# Substitutions in a uL18 minibinder, worked through one candidate at a time

The target is the large ribosomal subunit protein uL18, which helps anchor 5S rRNA in the ribosome. The chain used here may be only one domain of it.

Target sequence: MISKIDKNKVRLKRHARVRSNLSGTAQKPRLNVYRSNKHIYAQIIDDTKGVTLVQASTQDKDFENETGSKVELSSKVGEAIAKKAADKGITEIVFDRGGYLYHGRVKALADAARENGLQF

The starting design is an 84-residue helical minibinder.

Starting binder sequence: QKYLSDDLENAMMARADEVVDERLREEGPIHEEDARDDILQGAMRVVRRYFGLSDDELPRFYEIARSEIEAIVDMAMADLLARQ

Predicted complex (target, then binder):
């Protein structure tokens, strides 16, 4: 007796046991994304030291006069975080979606980060 | 084949409606791509909670039930566009 939900849950459970242990190091730090209703935040984190190496967000002063959709602004944040990473010699990262789907603002940020030199 | 139970669909629709109300209360222009993203992410948060899904499980479930989930998002977008 397997309901539609039970079948889906069993299938998803099997794949979910490959638990992504998203932890960054100095050599391959973690690009983490947070979003609120109005803003998106990106950080590149060395989890072994518990420090943020670079960060960018739509709350930065550089974005004070920027206009457009939140998705469009998220692309600019992705560009900014990638350029800051390059200045610090960071090229390889582990991408952490922060519990969001790869869609909209999160996708725009990640795509722009890739286009501007981050590898993930 | 149906992947969303009636209870889950209702909970997702209720959350999508809340997101629409929140967007209509915000000042400034409503960009459709932003609203659609907000509605989708909100509905999927309900799914995540309902099944206790991890970060890796959530996108897999979305792909499996894509057409059903997008139907919910489409209905909420239509409501938003009609009310703005």
């Amino acid at each position: 007796m397997i309901s539609k939900i039970d079948k889906n849950k069993v299938r998803l459970k099997r794949h979910a046991r490959v638990r992504s242990n998203l932890s960054g190091t100095a050599q391959k730090p973690r690009l983490n994304v947070y979003r609120s209703n109005k803003h998106i935040y990106a950080q590149i984190i060395d989890d072994t030291k518990g420090v943020t190496l670079v960060q960018a967000s739509t709350q930065d002063k550089d974005f004070e006069n920027e206009t457009g959709s939140k998705v469009e602004l998220s692309s600019k944040v992705g560009e900014a975080i990638a350029k800051k990473a390059a200045d610090k010699g960071i090229t390889e990262i582990v991408f952490d979606r922060g519990g969001y789907l790869y869609h909209g603002r999160v996708k725009a940020l990640a795509d722009a980060a890739r286009e501007n030199g981050l590898q993930f | 084949q149906k992947y969303l139970s009636d209870d889950l669909e209702n909970a997702m629709m209720a959350r999508a409606d809340e997101v629409v109300d929140e967007r209509l209360r915000e000042e400034g222009p409503i960009h459709e791509e932003d609203a659609r993203d907000d509605i989708l992410q909100g509905a999927m948060r309900v799914v995540r909670r309902y099944f206790g899904l991890s970060d890796d499980e959530l996108p897999r479930f979305y792909e499996i039930a894509r057409s059903e989930i997008e139907a919910i998002v489409d209905m909420a977008m239509a409501d938003l566009l009609a009310r703005q």

Everything below, the structures as well as the binding outcomes, was computed from predicted complexes; none of it has been measured.

In the starting model, the binder's helix 2 does most of the work. Its acidic residues sit among basic target residues: D37 forms a salt bridge with target R35, and D38 with target R35 and R105. E33 and D34 reach the target's S69–V71 stretch. Further along the helix, L40, Q41 and M44 meet the target loop around Y100 and L101, where L58 and Y62 from helix 3 also pack. At the other edge, E26 pairs with target K70, and H31 rests on target G68 and S69.

Each candidate below was built on the template, meaning the best design so far. L40D means that binder L40 became D.

## R60H/Y62L

Both substitutions are in helix 3. Y62 packed against target L101, while R60 had no steady contact with the target. The pair swaps a long basic side chain for a smaller ring, and an aromatic ring for a smaller aliphatic chain.

Judged against the template, the R60H/Y62L variant's predicted hold on the target was much looser, so the template stayed as it was. The model gave no trustworthy placement for either new side chain. Losing the aromatic surface over L101 may have contributed, but the two changes were never separated.

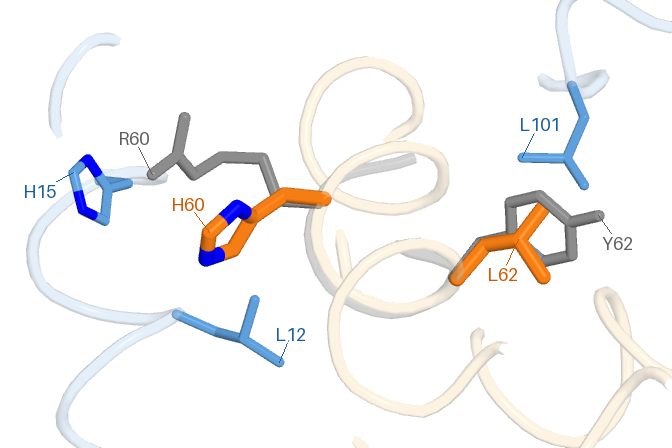
Close-up of R60H/Y62L laid onto the earlier design's pose, with the old side chains in gray, the new ones in orange and target residues L12, H15 and L101 in blue. Each close-up shows one of several predicted models, with close polar atoms joined by dashes; the description keeps to bonds found in a majority of the models.

## D37S/R60T

D37, in helix 2, was one of the busiest residues in the interface. It formed a salt bridge with target R35, hydrogen-bonded to H103 and to the backbone of R105, and packed on H103 and G104. R60, in helix 3, again had no steady contact. Serine keeps some polarity at position 37 but has no charge.

Carrying D37S/R60T, the complex with the target was predicted to be far less stable than the template, which was kept. No dependable pose emerged. Losing the negative charge beside R35 is a plausible cause, though R60T came along with it.

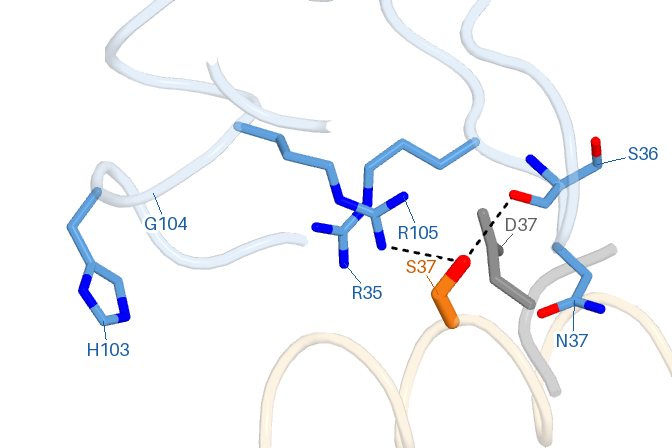
Close-up of D37S, with target residues R35, S36, N37, H103, G104 and R105.

## E33R/D56N

E33, in helix 2, hydrogen-bonded to target S69 and packed on S69 and V71, but it also sat near E72, a like charge. Arginine would reverse the sign there. D56, in helix 3, had no steady contact with the target.

Introduced into the template, E33R/D56N produced a predicted loss in binding, and the template was retained. The interface could not be modelled with confidence, so any new pairing with E72 remains unproven. The loss of E33's contacts with S69 may matter more than relief from the nearby like charge, but the pair leaves this open.

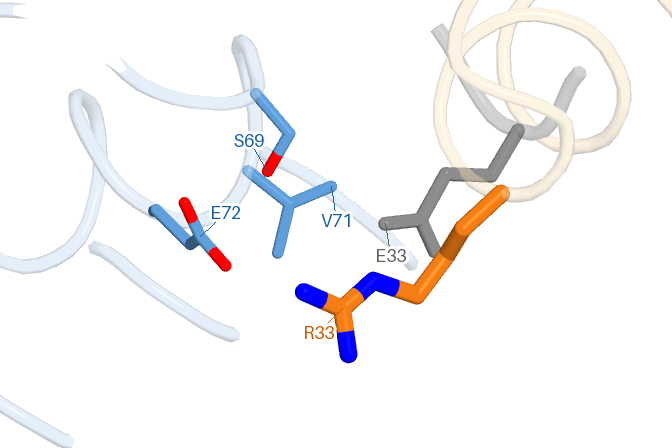
Close-up of E33R, with target residues S69, V71 and E72.

## D37E

This candidate returned to D37 with a gentler change. Glutamate keeps the negative charge that served target R35, but it is one carbon longer. The contacts at stake were the same: R35, H103, G104 and the backbone of R105.

Judged against the template, the D37E variant's hold on the target was predicted to be much looser, and the template did not change. No reliable pose was found. Since the charge was preserved, the likely problem is size: the longer side chain may not fit among so many close contacts.

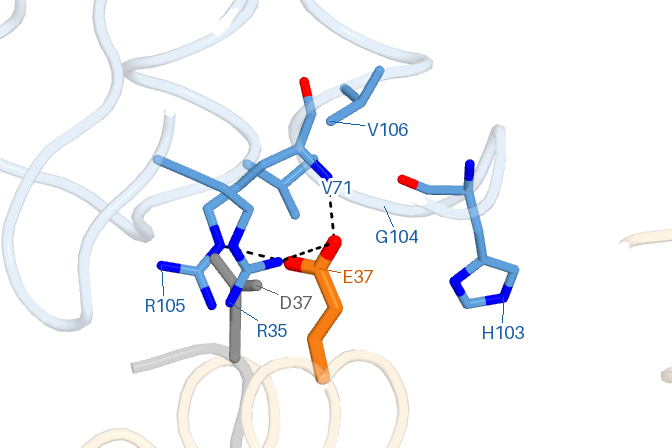
Close-up of D37E, with target residues R35, V71, H103, G104, R105 and V106.

## M44H/F51M

M44, in helix 2, packed on target L101. F51, near the end of the same helix, had no steady contact with the target. The first substitution brings a more polar ring to a greasy contact, and the second replaces an aromatic ring with a flexible chain.

Carrying M44H/F51M, the complex was computed to be far less stable than the template, which stayed in place. The model offered no trustworthy arrangement. Histidine is a poorer partner for leucine than methionine is, which may explain part of the loss, but F51M could also have contributed.

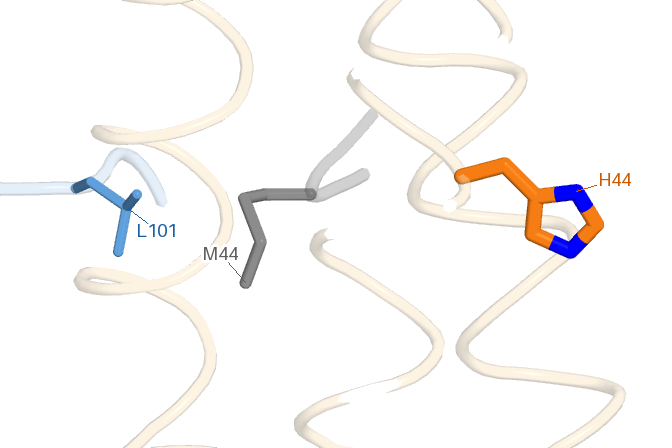
Close-up of M44H laid onto the earlier design's pose, with target residue L101.

## L53I

L53 lies in the loop between helices 2 and 3 and had no steady contact with the target. Isoleucine has the same size and greasiness, with its branch placed differently.

Introduced into the template, L53I produced no net change in predicted binding, so it was not carried forward. I53 made no steady contact either, although the modelled pose shifted. The contacts do not explain that shift.

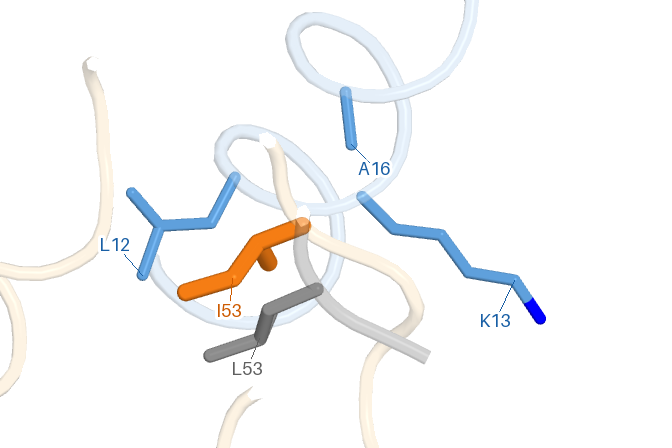
Close-up of L53I, with target residues L12, K13 and A16.

## H31N

H31 sits in the loop before helix 2 and packed on target G68 and S69, two small residues. Asparagine is also polar, but it is smaller and has no ring.

Judged against the template, the H31N variant was predicted to hold the target much more loosely, and the template stood. No confident placement came out of the model. The likely reason is that asparagine offers less surface to cover G68 and S69.

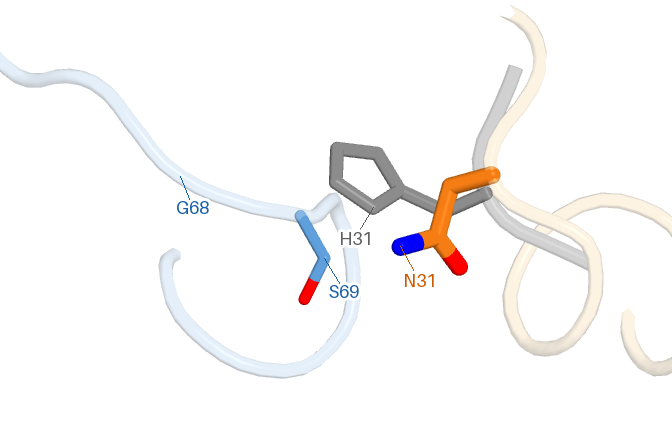
Close-up of H31N, with target residues G68 and S69.

## L40D

L40, in helix 2, packed on target L101 and H103. Aspartate is smaller and brings a negative charge into that greasy contact.

Carrying L40D, the complex was expected to be less stable than the template, which was kept. The pose could not be trusted, so no replacement contacts can be read from it. A charged group facing L101 probably costs the packing that leucine supplied.

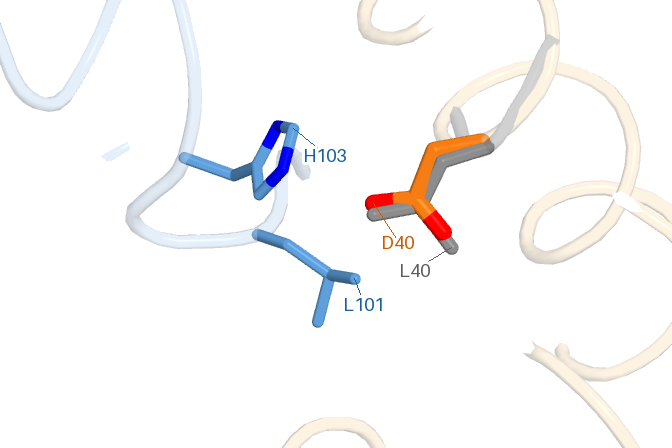
Close-up of L40D laid onto the earlier design's pose, with target residues L101 and H103.

## P59D

P59, in helix 3, only grazed target R97 and L101. Aspartate replaces a rigid, uncharged residue with an acidic one close to an arginine.

Introduced into the template, P59D produced a predicted gain in binding and became the new template. D59 formed a salt bridge with R97. The pose shifted, and neighboring D55 also gained packing and a salt bridge with R97. The added negative charge probably suits this basic spot.

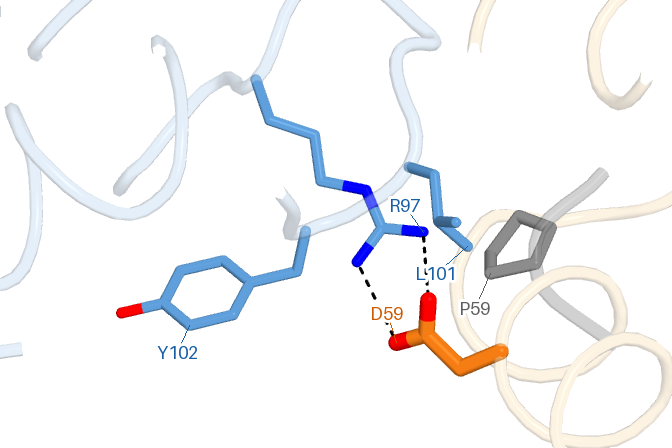
Close-up of P59D, with target residues R97, L101 and Y102.

## Q41L

In the P59D template, Q41 of helix 2 packed on target R35, Y100 and L101 and hydrogen-bonded to the backbone of L101 and H103. Leucine is similar in size but cannot make hydrogen bonds through its side chain.

Judged against the template, the Q41L variant's predicted hold on the target was much looser, so P59D alone was carried on. The model did not settle on a reliable pose. With bulk roughly conserved, the lost hydrogen bonds are the likeliest reason.

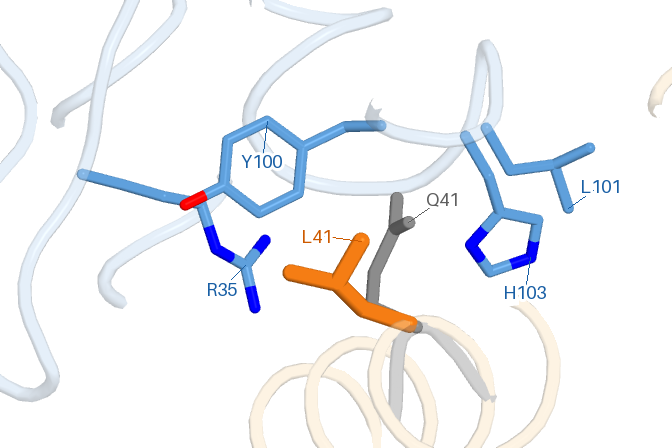
Close-up of Q41L laid onto the earlier design's pose, with target residues R35, Y100, L101 and H103.

## L40W

Here L40, still packed on target L101 and H103, was replaced by tryptophan, which stays hydrophobic but is far bulkier.

Carrying L40W, the complex was predicted to be far less stable than the template, which remained unchanged. Again there was no dependable pose. Since greasiness was kept, the large ring system probably had too little room.

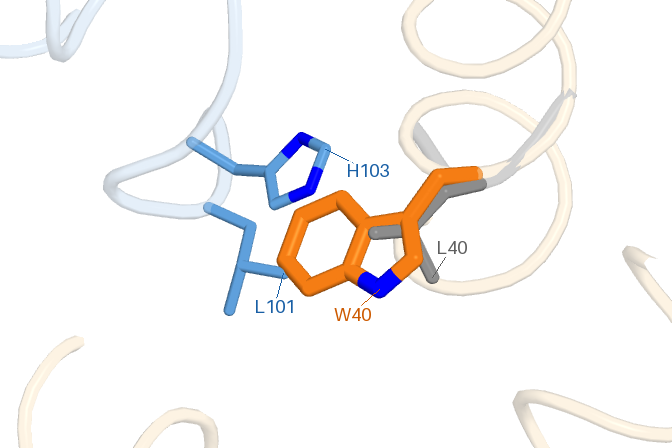
Close-up of L40W laid onto the earlier design's pose, with target residues L101 and H103.

## L58D

L58, in helix 3, packed on target L101. It sits next to D59, so aspartate here would place another acid near target R97.

Introduced into the template, L58D produced a predicted loss in binding and was dropped. D58 did form a salt bridge with R97, but the pose shifted and binder R48 came close to R97, a like charge. D55 and D59 already served R97, so another acid probably did not repay the lost packing on L101.

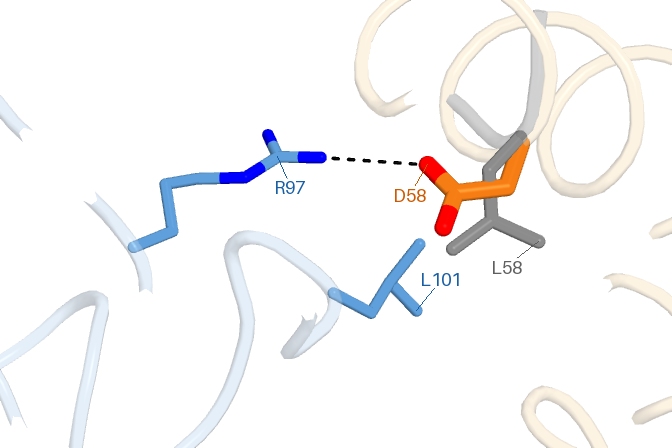
Close-up of L58D with the old binder laid onto the new pose, showing target residues R97 and L101.

## E26H/E33Y

E26, in the loop after helix 1, formed a salt bridge with target K70. E33 hydrogen-bonded to S69 and packed on S69 and V71, with E72 nearby. Both substitutions remove an acid and add a ring.

Judged against the template, the E26H/E33Y variant was modelled as holding the target much more loosely, and the template stayed. H26 only brushed N37 and K38, while Y33 kept packing on S69 but lost the hydrogen bond. H31 also lost its packing on G68, and D37 its packing on H103. The missing charge opposite K70 may have hurt, but the shares of the two changes are unknown.

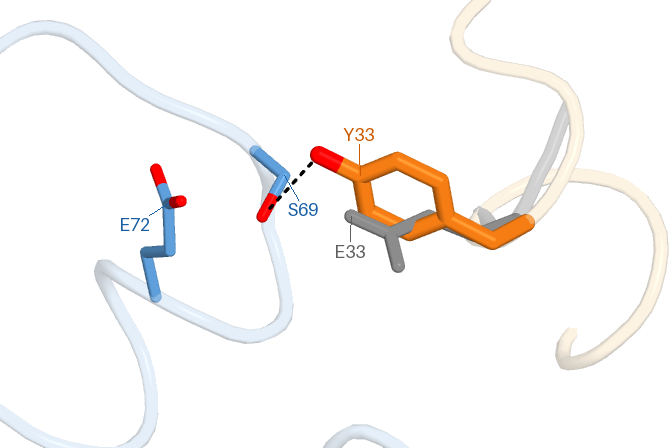
Close-up of E33Y with the old binder laid onto the new pose, showing target residues S69 and E72.

## D34Y

D34, in helix 2, packed on target S69 and K70 and hydrogen-bonded to the backbone of K70 and V71. Tyrosine is much larger and uncharged, though it can still hydrogen-bond.

Carrying D34Y, the complex was computed to be far less stable than the template, which was kept. Y34 packed on K70 and R105 and hydrogen-bonded to the backbone of N37. The pose shifted: E26 exchanged its salt bridge with K70 for contacts with N37, H31 lost G68, and D37 gained a salt bridge with R105. Tyrosine's bulk probably forced this rearrangement, and the new contacts did not make up for the old ones.

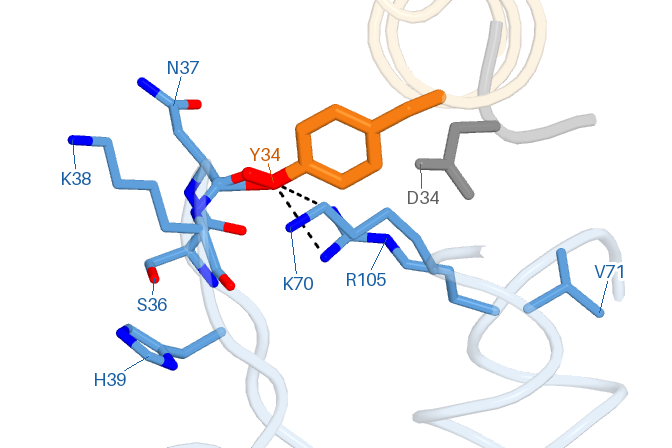
Close-up of D34Y, with target residues S36, N37, K38, H39, K70, V71 and R105.

## D37V

D37 still held its salt bridge with target R35 and its contacts with H103, G104 and the backbone of R105. Valine is close to aspartate in size but has neither charge nor hydrogen-bonding ability.

Introduced into the template, D37V produced a large predicted loss in binding, and the template carried on unchanged. No trustworthy pose resulted. Similar bulk was evidently not enough in the model, which points to the missing charge and polarity.

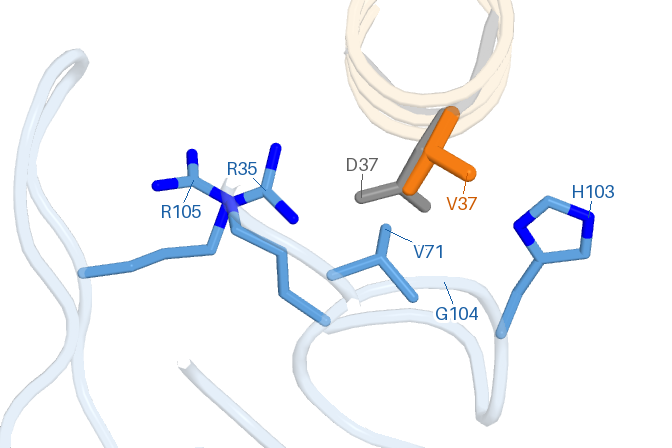
Close-up of D37V laid onto the earlier design's pose, with target residues R35, V71, H103, G104 and R105.

## E22K/E26L

E22, in helix 1, barely met target N37, while E26 held its salt bridge with K70. One substitution reverses a charge and the other removes one.

Judged against the template, the E22K/E26L variant's predicted hold on the target was looser, so neither change was kept. K22 still only grazed N37, and L26 merely brushed K38. D37 gained a salt bridge with R105 but lost its packing on H103, and E33 lost its packing on S69. Losing the acid opposite K70 is a reasonable suspect, though E22K cannot be ruled out.

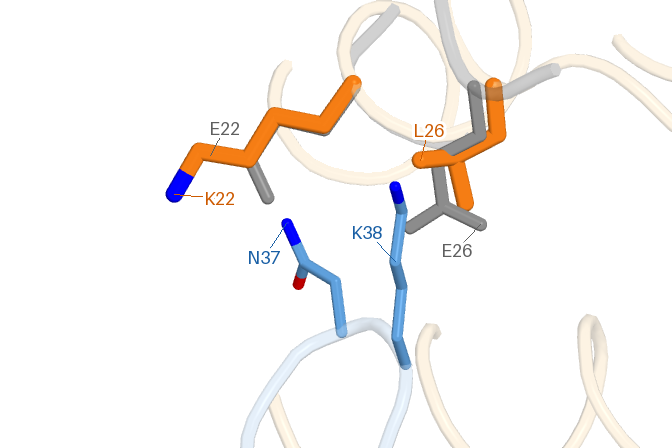
Close-up of E22K/E26L with the old binder laid onto the new pose, showing target residues N37 and K38.

## E22Q/M44R

E22 again had only a slight contact with target N37. M44, in helix 2, lay at the edge of L101, touching it lightly in this template. Arginine brings length and positive charge to that spot.

Carrying E22Q/M44R, the complex was predicted to be far less stable than the template, which stayed. The model gave no reliable pose. A charged side chain is a poor match for L101, which may be the reason, but E22Q was not tested apart from it.

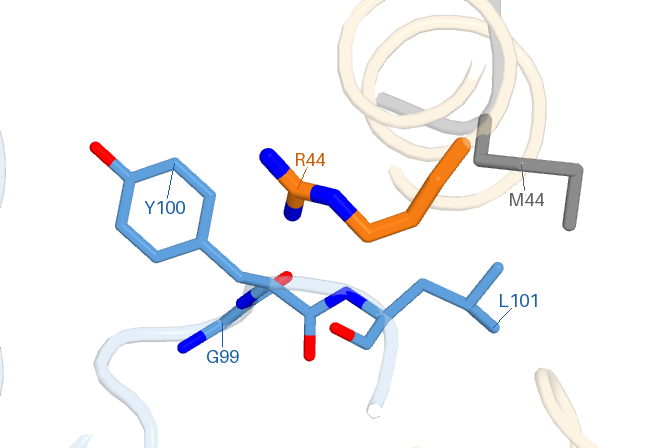
Close-up of M44R laid onto the earlier design's pose, with target residues G99, Y100 and L101.

## G52R/M75K

G52 lies in the loop after helix 2 and M75 far along helix 3. Neither had a steady contact with the target. Both substitutions add a long, positively charged side chain.

Introduced into the template, G52R/M75K produced a large predicted gain in binding and was carried forward. Neither R52 nor K75 made a steady contact with the target, though the pose shifted. The contacts do not explain the gain, and nothing shows which substitution mattered.

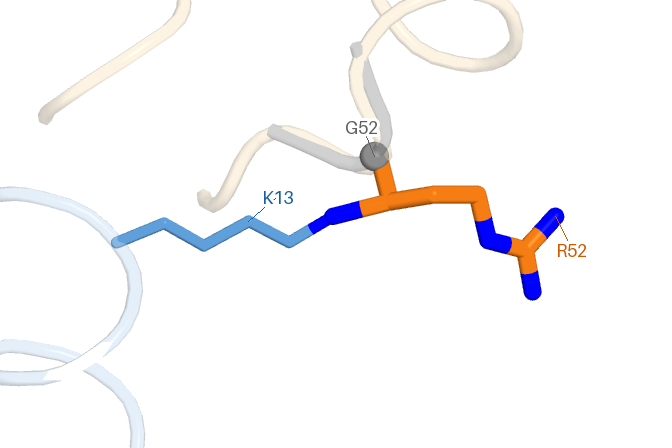
Close-up of G52R with the old binder laid onto the new pose, showing target residue K13.

## The best design, and what this target wants

The overall best design combines P59D, G52R and M75K, and it was predicted to bind far better than the starting design.

Best binder sequence: QKYLSDDLENAMMARADEVVDERLREEGPIHEEDARDDILQGAMRVVRRYFRLSDDELDRFYEIARSEIEAIVDKAMADLLARQ

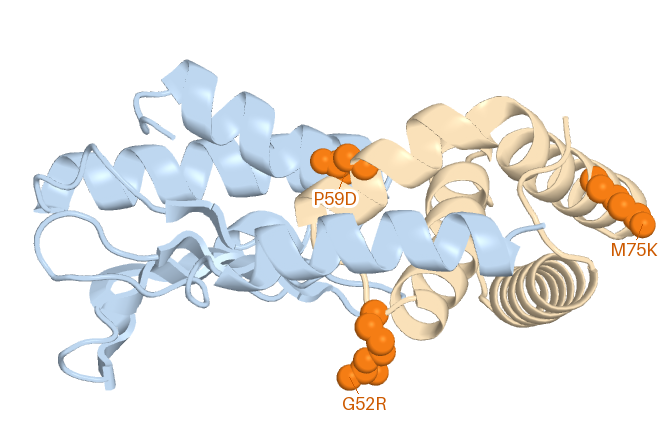
The whole final complex, with the target in pale blue, the binder in pale orange and the side chains that differ from the start as orange spheres.

The predictions favor short acids on helix 2 facing the target's basic patch. Position 37 is the clearest case: serine (alongside R60T), glutamate and valine all fared far worse, so both the charge and the short length of aspartate seem to matter. D34 also appears to need a compact acid that can reach the backbone of K70 and V71. D38 bridges R35 and R105 in the final model but was never varied, so its importance is inferred from contacts alone.

Around target L101, the predictions favor hydrophobic side chains of moderate size. L40 tolerated neither a charge nor a bulky ring, and L58 was better left as leucine even though aspartate found a salt bridge. M44 and Y62 point the same way, less certainly, because their substitutions came in pairs. Q41 is the exception in this region: it seems to need its hydrogen-bonding side chain as well as its bulk.

Near target R97, an acid at position 59 helped, working beside D55. The L58D result warns against buying another such salt bridge with hydrophobic packing. At the K70 edge, keeping E26, E33 and H31 looks sensible, although the evidence for the two glutamates comes only from paired changes.

Finally, contacts are not the whole story. G52R/M75K brought a large predicted gain without touching the target steadily, so positions outside the interface deserve testing too, ideally one at a time.